The target is small ribosomal subunit protein bS16 from an Acidobacteriota bacterium: MMLAISLMRMGAKKKPFYRVVVKEKRSKRDGKYLENVGTYNPMTNPAEVDLNHERVSYWISVGAQPTETVASLIKHNPAQTEEEKAEALEARAAKAEAEKTAKAEAKRAEADARKTEAEKAEVEKAEAARIEAEKAEAEKAETENAEETKAEETAPDEAKSEETESEASV

The starting binder is a nanobody, numbered sequentially along its chain: QVQLVESGGGLVQAGGSLRLSCAASRSLDDFWIMGWYRQAPGKQRELVADILGGGLALYADSVKGRFTIARDNAKNTAYLQMNSLKPEDTAVYYCNARLDDNPDYNLWGQGTQVTVSS

Predicted complex (target, then binder):
């Protein structure tokens, strides 16, 4: 029995993806195979190639012949060692934790910016209120000077020469 | 019956570039694997590049980084851009289109000569 490892068509004409299958080399019937040993899914980004390297190695060891395409696919997608698998899982976990931390920091930074903006608005409101109060005090002092001038015209002379505006300044 | 017609071969100086084209006479669906093989005198035919349905490209080590395969499914055409050509790239280049799961669906072009002079 001559066995082959080949790509089997799956999906729609415009959305192709493949299974990597072990089948009898002379078989012409679609869907008949001994084992599914991997997939190629171009619909993901990046495209995903997933090989069951233990099963691929077994079938090759018992005489199954990969097509040139499958041989090239295996070469471009070598098996990872257990150490490499563990490192990849840790890297994925670290990346996910880093993303979680970065998202939390961004949310905190946004909250801090809102607080700072609110504090700035409070300071501007207080400054505007202080300016309005200073303007009102200056207008009040100017009115009091006008009334004091009238009172001096009807009162003794020694009261008329008060020209200092010291009450207006504050 | 679908035929594959290659073009773009010829003579080029080492370090030069060529672009091969392979046009299918009828529409091939996206499942067909298209590729290029070459055969130098006295040697067996060897894979140069494949492009799978979905656009995954696979290259022989001897051409990786220098050659680029692409396909235009609307034109039923595959292209092989060959840069930094070397005399050892001299061969007849064959276009291939196939369904990997059905050996009855394996098409070959007639070949185009590529000669790289030193």
């Amino acid at each position: 029995m001559m066995l082959a490892i080949s790509l089997m068509r799956m999906g729609a004409k415009k959305k192709p993806f493949y299974r990597v299958v072990v089948k009898e080399k002379r078989s012409k019937r679609d869907g008949k195979y001994l084992e599914n040993v991997g997939t190629y899914n171009p619909m993901t980004n990046p495209a995903e190639v997933d090989l069951n390297h233990e099963r691929v190695s077994y079938w090759i060891s018992v005489g199954a012949q990969p097509t040139e395409t499958v041989a090239s696919l295996i070469k471009h997608n070598p098996a990872q060692t257990e150490e490499e698998k563990a490192e990849a899982l840790e890297a994925r976990a670290a990346k996910a934790e880093a993303e979680k931390t970065a998202k939390a920091e961004a949310k905190r930074a946004e909250a801090d910016a809102r607080k700072t903006e609110a504090e700035k608005a409070e300071v501007e409101k207080a400054e505007a209120a202080r300016i309005e109060a200073e303007k009102a005090e200056a207008e009040k002092a100017e009115t009091e000077n006008a009334e004091e001038t009238k009172a001096e015209e009807t009162a003794p002379d020694e009261a008329k020469s008060e020209e200092t505006e010291s009450e207006a300044s504050v | 019956q679908v035929q594959l017609v290659e073009s773009g071969g010829g003579l080029v100086q080492a370090g030069g570039s060529l672009r091969l084209s392979c046009a299918a006479s009828r529409s091939l669906d996206d499942f067909w694997i298209m590729g290029w093989y070459r055969q130098a005198p006295g040697k067996q035919r060897e894979l140069v590049a494949d492009i799978l349905g979905g656009g995954l490209a696979l290259y022989a080590d001897s051409v990786k980084g220098r050659f680029t395969i692409a396909r235009d499914n609307a034109k039923n055409t595959a292209y092989l851009q060959m840069n930094s050509l070397k005399p050892e790239d001299t061969a007849v280049y064959y276009c291939n289109a196939r369904l990997d799961d059905n050996p009855d669906y394996n098409l070959w072009g007639q070949g185009t000569q590529v000669t790289v002079s030193s």

All structures and outcomes described here are computed predictions, and none has been tested experimentally.

## Design 1: F31D

Making F31D in the binder's CDR1 raises predicted binding. The phenylalanine lies against the target's R9, M10, A12, K13, P16 and Y18. Aspartate gives up most of that surface but forms a salt bridge with R9 and a side-chain hydrogen bond to Y18. Although some CDR3 contacts also disappear, this basic patch seems to reward a complementary charge more than an aromatic ring. F31D is carried forward.

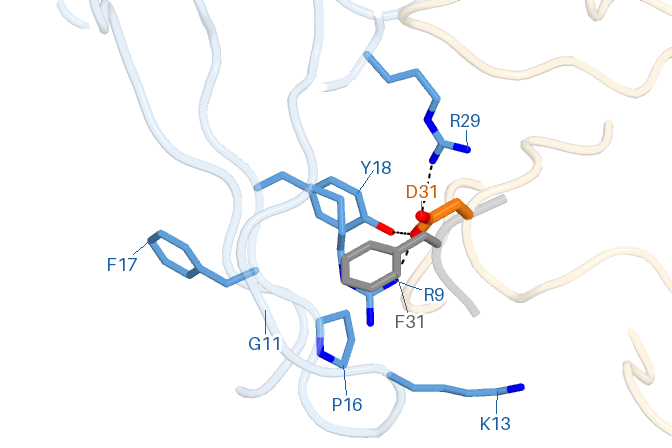
F31D near target R9, K13, P16 and Y18, with the old side chain gray, the new one orange and the target's residues blue. Throughout, dashed lines are the polar contacts of just the one model drawn; some don't hold up in repeat predictions, and the text doesn't count them.

## Design 2: G54L/R98T

For the G54L/R98T variant, predicted affinity declines sharply from the best design so far, and the binder cannot be placed reliably. In CDR2, G54 only grazes the target's P16, Y40 and P42, while R98 in CDR3 hydrogen-bonds to its T69. Leucine may crowd the loop, or threonine may be too short to replace arginine. Neither edit is kept.

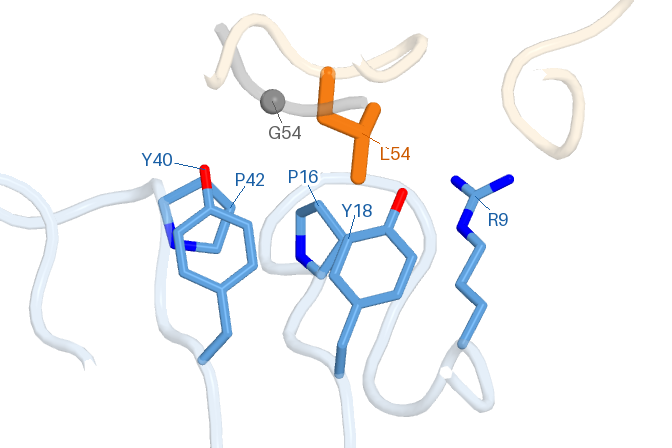
G54L beside target P16, Y40 and P42.

## Design 3: L99E/N102V

L99E/N102V is predicted to bind far worse. Neither CDR3 position holds a steady contact with the target before or after the change, so the contacts do not explain the loss. An effect on the loop's shape or charge is possible, and the pair is discarded.

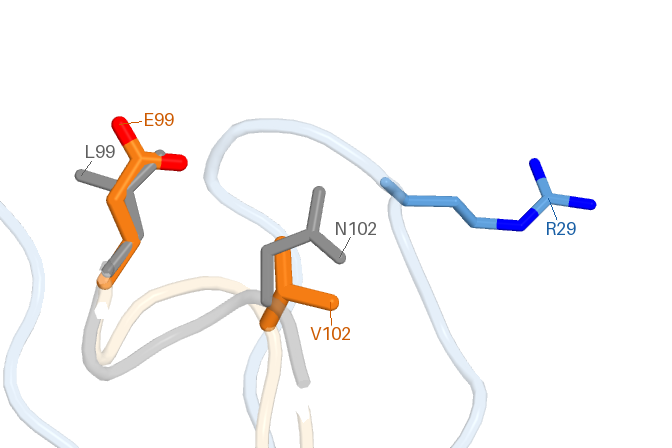
L99E and N102V with target R29.

## Design 4: D31F/L58I

The modeled complex suggests that D31F/L58I greatly loosens binding relative to the best design so far, leaving no dependable pose. Restoring phenylalanine removes the salt bridge to the target's R9. L58, in CDR2, rests against a target helix at S72, L73 and H76, where isoleucine's branching nearer the backbone may fit less well. F31D alone remains the best design so far.

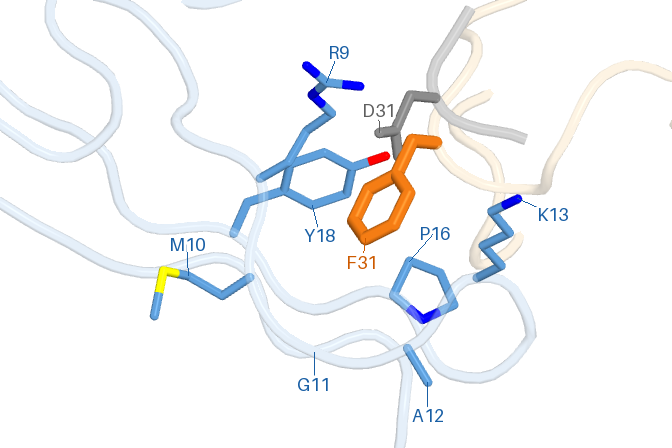
D31F among target R9, M10, K13, P16 and Y18.

## Design 5: G55N/R98Y

Carrying G55N/R98Y, the binder is expected to attach much less firmly, and its position becomes uncertain. G55 in CDR2 just brushes the target's Y40, and asparagine could disturb the turn there. Tyrosine at 98 replaces the flexible arginine that reaches the target's T69. Both designs that change R98 fare badly, but each also replaces a glycine, so the cause is unresolved. The edits are dropped.

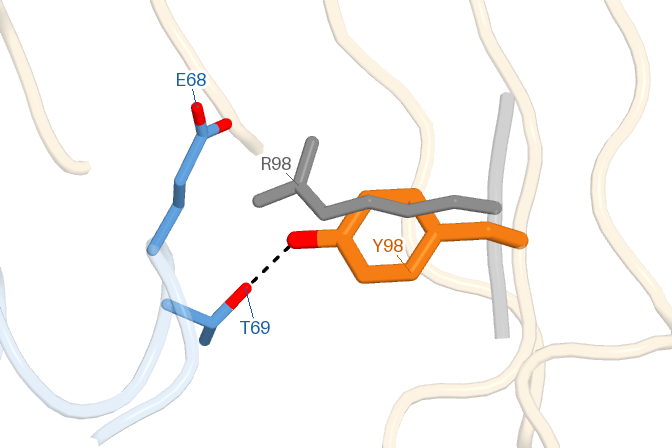
R98Y near target E68 and T69.

## Design 6: D31S/G55P

With D31S/G55P, predicted binding falls steeply and no reliable complex emerges. Serine can hydrogen-bond, but it lacks the charge with which D31 pairs with the target's R9. Proline restricts the CDR2 backbone where glycine leaves it free. Either could account for the result, and neither is retained.

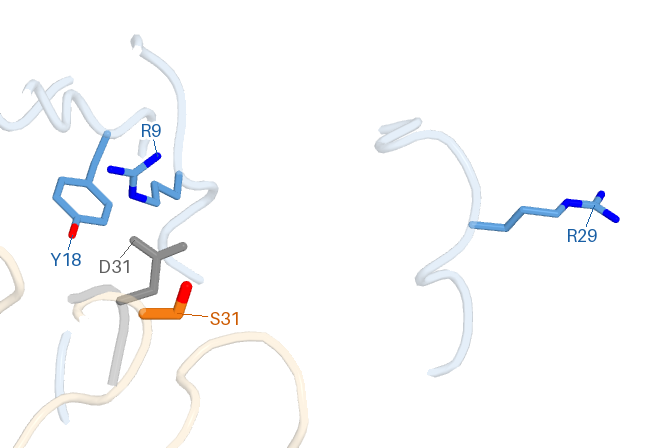
D31S with target R9, Y18 and R29.

## Design 7: D31Q/Y59Q

For D31Q/Y59Q, computed affinity declines. Q31 still touches the target's R9 but has neither the salt bridge nor the hydrogen bond to Y18. Position 59 in CDR2 keeps its backbone hydrogen bond to the target's H76. Elsewhere, binder D30 gains a bond to Y18, while L52 loses touch with T69 and G53 with Y40. The missing charge is a plausible cause, though it is not tested alone, and the pair is set aside.

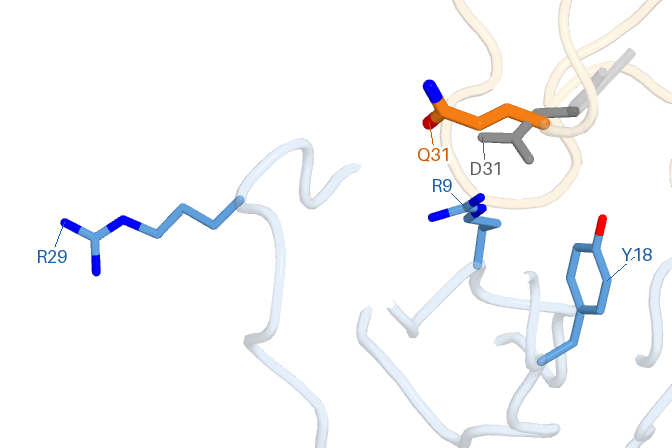
D31Q with target R9, Y18 and R29.

## Design 8: G53W

For G53W, the prediction is much weaker binding, with no trustworthy placement of the binder. The backbone of this CDR2 glycine hydrogen-bonds to Y40 on a target strand. Such a close approach probably leaves no room for an indole ring, or needs a conformation that glycine adopts more easily. G53 stays.

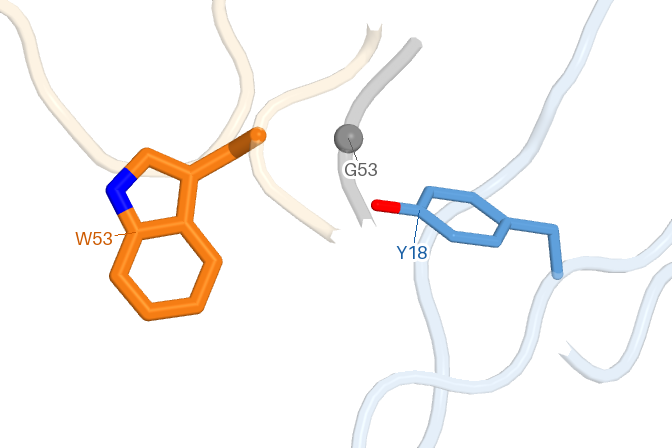
G53W beside target Y18.

## Design 9: D31N/D100T

The model suggests that D31N/D100T loosens binding severely, and it settles on no clear pose. Asparagine keeps the size of D31 without its charge for the target's R9. In CDR3, D100 hydrogen-bonds to the target's L7 backbone, T67 and T69, a network that threonine is unlikely to reproduce. Two carboxylates go at once, so their contributions cannot be separated. Both aspartates are retained.

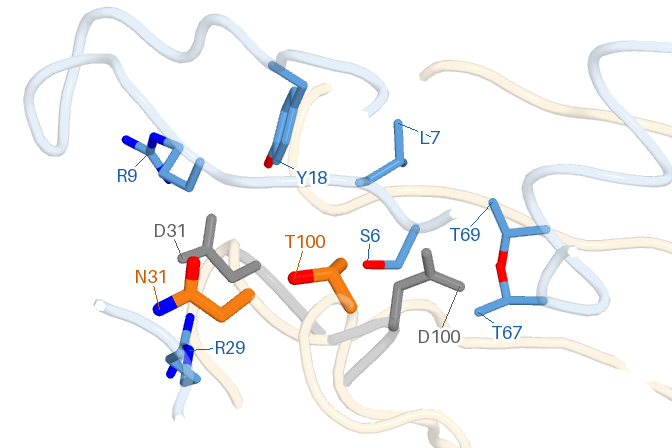
D100T and D31N, with the variant laid onto the earlier design's pose, near target L7, R9, Y18, T67 and T69.

## Design 10: D31F/L58F

Carrying D31F/L58F, the binder is predicted to hold the target far less firmly, and its pose is again unresolved. The charge pair with the target's R9 is removed, and a rigid ring replaces the leucine against S72, L73 and H76. As in design 4, the effect at 58 is entangled with the reversal of a favorable edit. The variant is not kept.

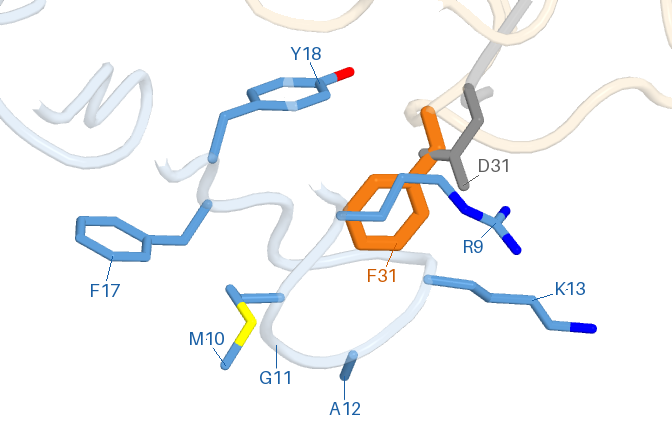
D31F among target R9, M10, K13 and Y18.

## Design 11: N102V/Y105D

Making N102V/Y105D increases predicted binding. Neither original CDR3 residue has a steady target contact, but V102 now lies against R29 in a target loop, and D105 forms a salt bridge with it. Arginine suits such a pairing, since it offers both a hydrocarbon stem and a charged tip.

The pose also shifts. Binder D31 keeps its salt bridge to R9, gives up its hydrogen bond to Y18 and reaches the target's K13 and K14. Binder D100 now engages R9 and R29, while D101 meets L7 and T67. N102V also appears in design 3, so it does not guarantee a gain, and neither edit can be credited alone. F31D/N102V/Y105D becomes the best design so far.

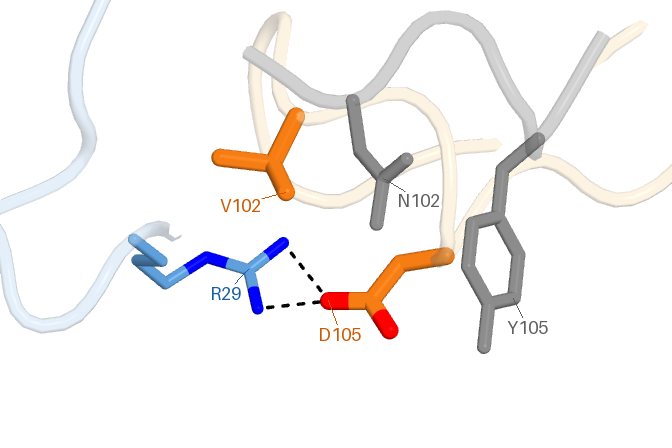
N102V and Y105D with target R29.

## Design 12: G54L

For G54L alone, predicted affinity drops far below that of the new best design so far, and the binder has no well-defined position. The glycine's contact with the target's P16, Y40 and P42 is slight, so the likelier cost is crowding or strain in CDR2. This edit could also have been enough to cause the loss in design 2. G54 stays.

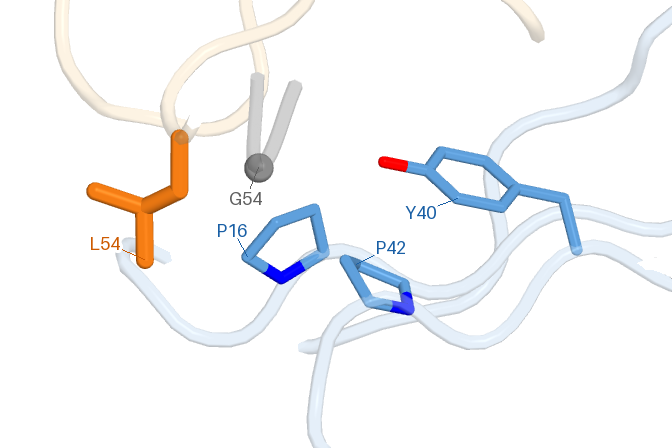
G54L, with the variant laid onto the earlier design's pose, beside target P16, Y40 and P42.

## Design 13: D31E/D105E

D31E/D105E comes out far worse in the prediction. E31 still touches the target's R9, but its salt bridge moves to R29 and the contacts with K13 and K14 vanish. E105 has no steady target contact. Binder D30 picks up a salt bridge to R9, while L58 loses touch with H76. Both edits conserve charge and add one methylene group, which suggests that length matters at one or both positions. The aspartates are kept.

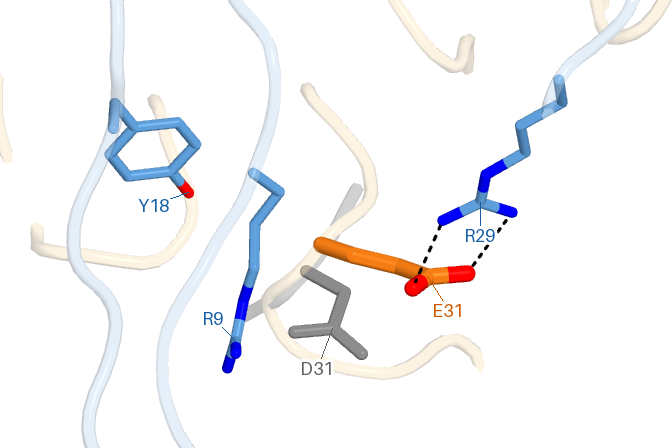
D31E, with the old binder laid onto the new pose, near target R9, Y18 and R29.

## Design 14: L52Y/Y59N

Modeling suggests that L52Y/Y59N greatly weakens binding, and it yields no convincing pose. In CDR2, L52 nestles against the target's L7 and Y40, a hydrophobic site where tyrosine may be too large or too polar. Y59 bonds to the target's S72 through its backbone, so any effect of asparagine is probably indirect. Neither edit goes forward.

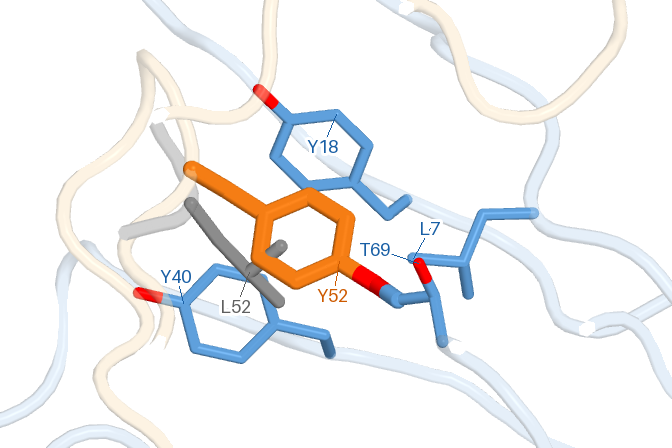
L52Y among target L7, Y18, Y40 and T69.

## Design 15: Y59L/D100N

Carrying Y59L/D100N, the binder is expected to attach much more weakly. D100 touches the target's M8 and R9, hydrogen-bonds to the R9 backbone and forms a salt bridge with R29, whereas N100 makes no lasting contact. The backbone bond at 59 moves from the target's S72 to H76, and binder D31 leaves K13 and K14. Losing the charge at 100 is a likely contributor, although Y59L may share the cost. Both edits are dropped.

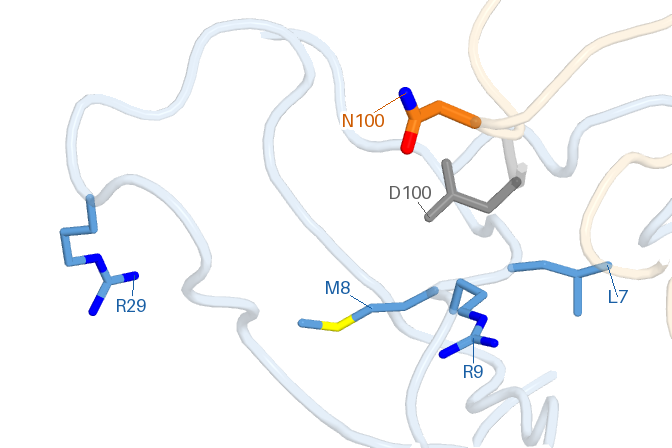
D100N near target L7, M8, R9 and R29.

## Design 16: L58F/D105E

With L58F/D105E, predicted binding goes down sharply. F58 meets the same target residues as leucine, S72, L73 and H76, but E105 loses the salt bridge to R29. The pose shifts, and binder D31 turns to R29 and away from K13 and K14. The resemblance to design 13 points toward D105E, which the two share, without clearing L58F. Neither is kept.

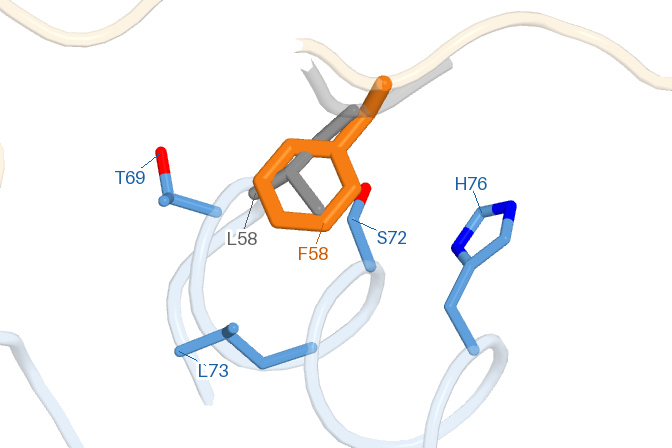
L58F against target S72, L73 and H76.

## Design 17: V102Y

For V102Y, computed affinity declines steeply, and the model cannot position the binder with confidence. Valine offers a compact nonpolar surface to the target's R29. Aromatic rings often stack well with arginine, but this one may be too bulky for a site that binder L99, D100 and D105 also approach. V102 stays.

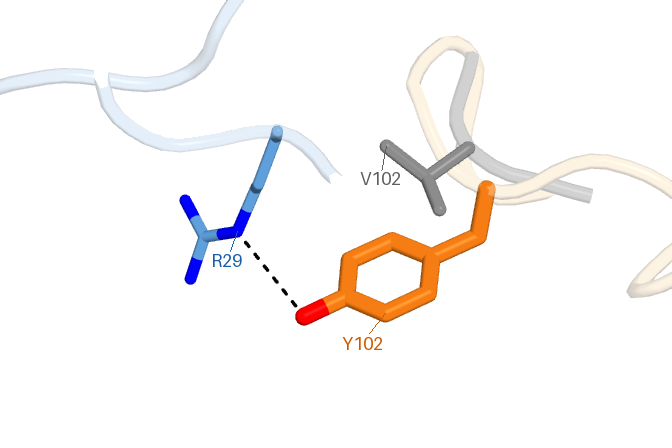
V102Y with target R29.

## Design 18: G53S

G53S is predicted to bind far worse, again without a reliable pose. In the best design so far, the G53 backbone hydrogen-bonds to the target's Y18 and Y40. Since small serine fares as poorly as tryptophan, the position seems to need either glycine's backbone freedom or the absence of any side chain. The edit is discarded.

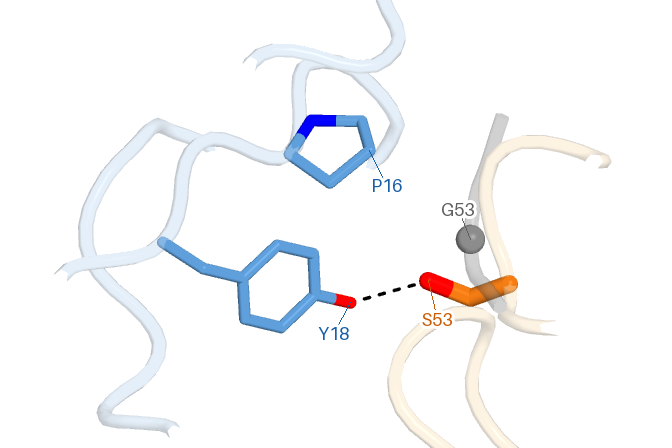
G53S beside target P16 and Y18.

## What the predictions favor

The best design overall is design 11, which carries F31D/N102V/Y105D. It is predicted to bind far better than the starting nanobody, with moderate confidence in the modeled interface.

Its sequence is: QVQLVESGGGLVQAGGSLRLSCAASRSLDDDWIMGWYRQAPGKQRELVADILGGGLALYADSVKGRFTIARDNAKNTAYLQMNSLKPEDTAVYYCNARLDDVPDDNLWGQGTQVTVSS

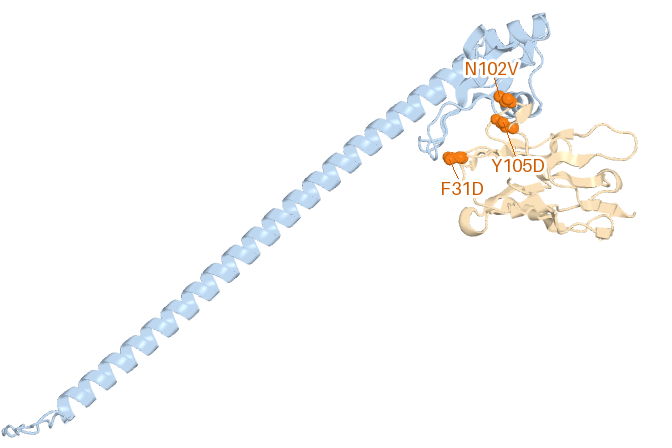
The whole final complex, with the target pale blue, the binder pale orange and the side chains that differ from the start as orange spheres.

The predictions favor short acidic side chains facing the target's basic residues. Binder D31 pairs with R9 and reaches K13 and K14, while D100 and D105 pair with R29, supported by a compact valine at 102. D101 anchors CDR3 at the target's L7 and T67, though no design tests it. Every design that replaces D31, D100 or D105 with a neutral residue or with glutamate fares worse, although always in company with a second edit.

In CDR2, the predictions favor keeping glycine at 53 and 54, close to the target's Y18 and Y40. They also favor leucine at 52, against L7 and Y40, and at 58, against the helix bearing S72, L73 and H76. The support for these leucines, and for keeping G55, Y59 and R98, comes only from paired edits. The clearest changes to avoid, each predicted to be very costly on its own, are serine or tryptophan at 53, leucine at 54 and tyrosine at 102.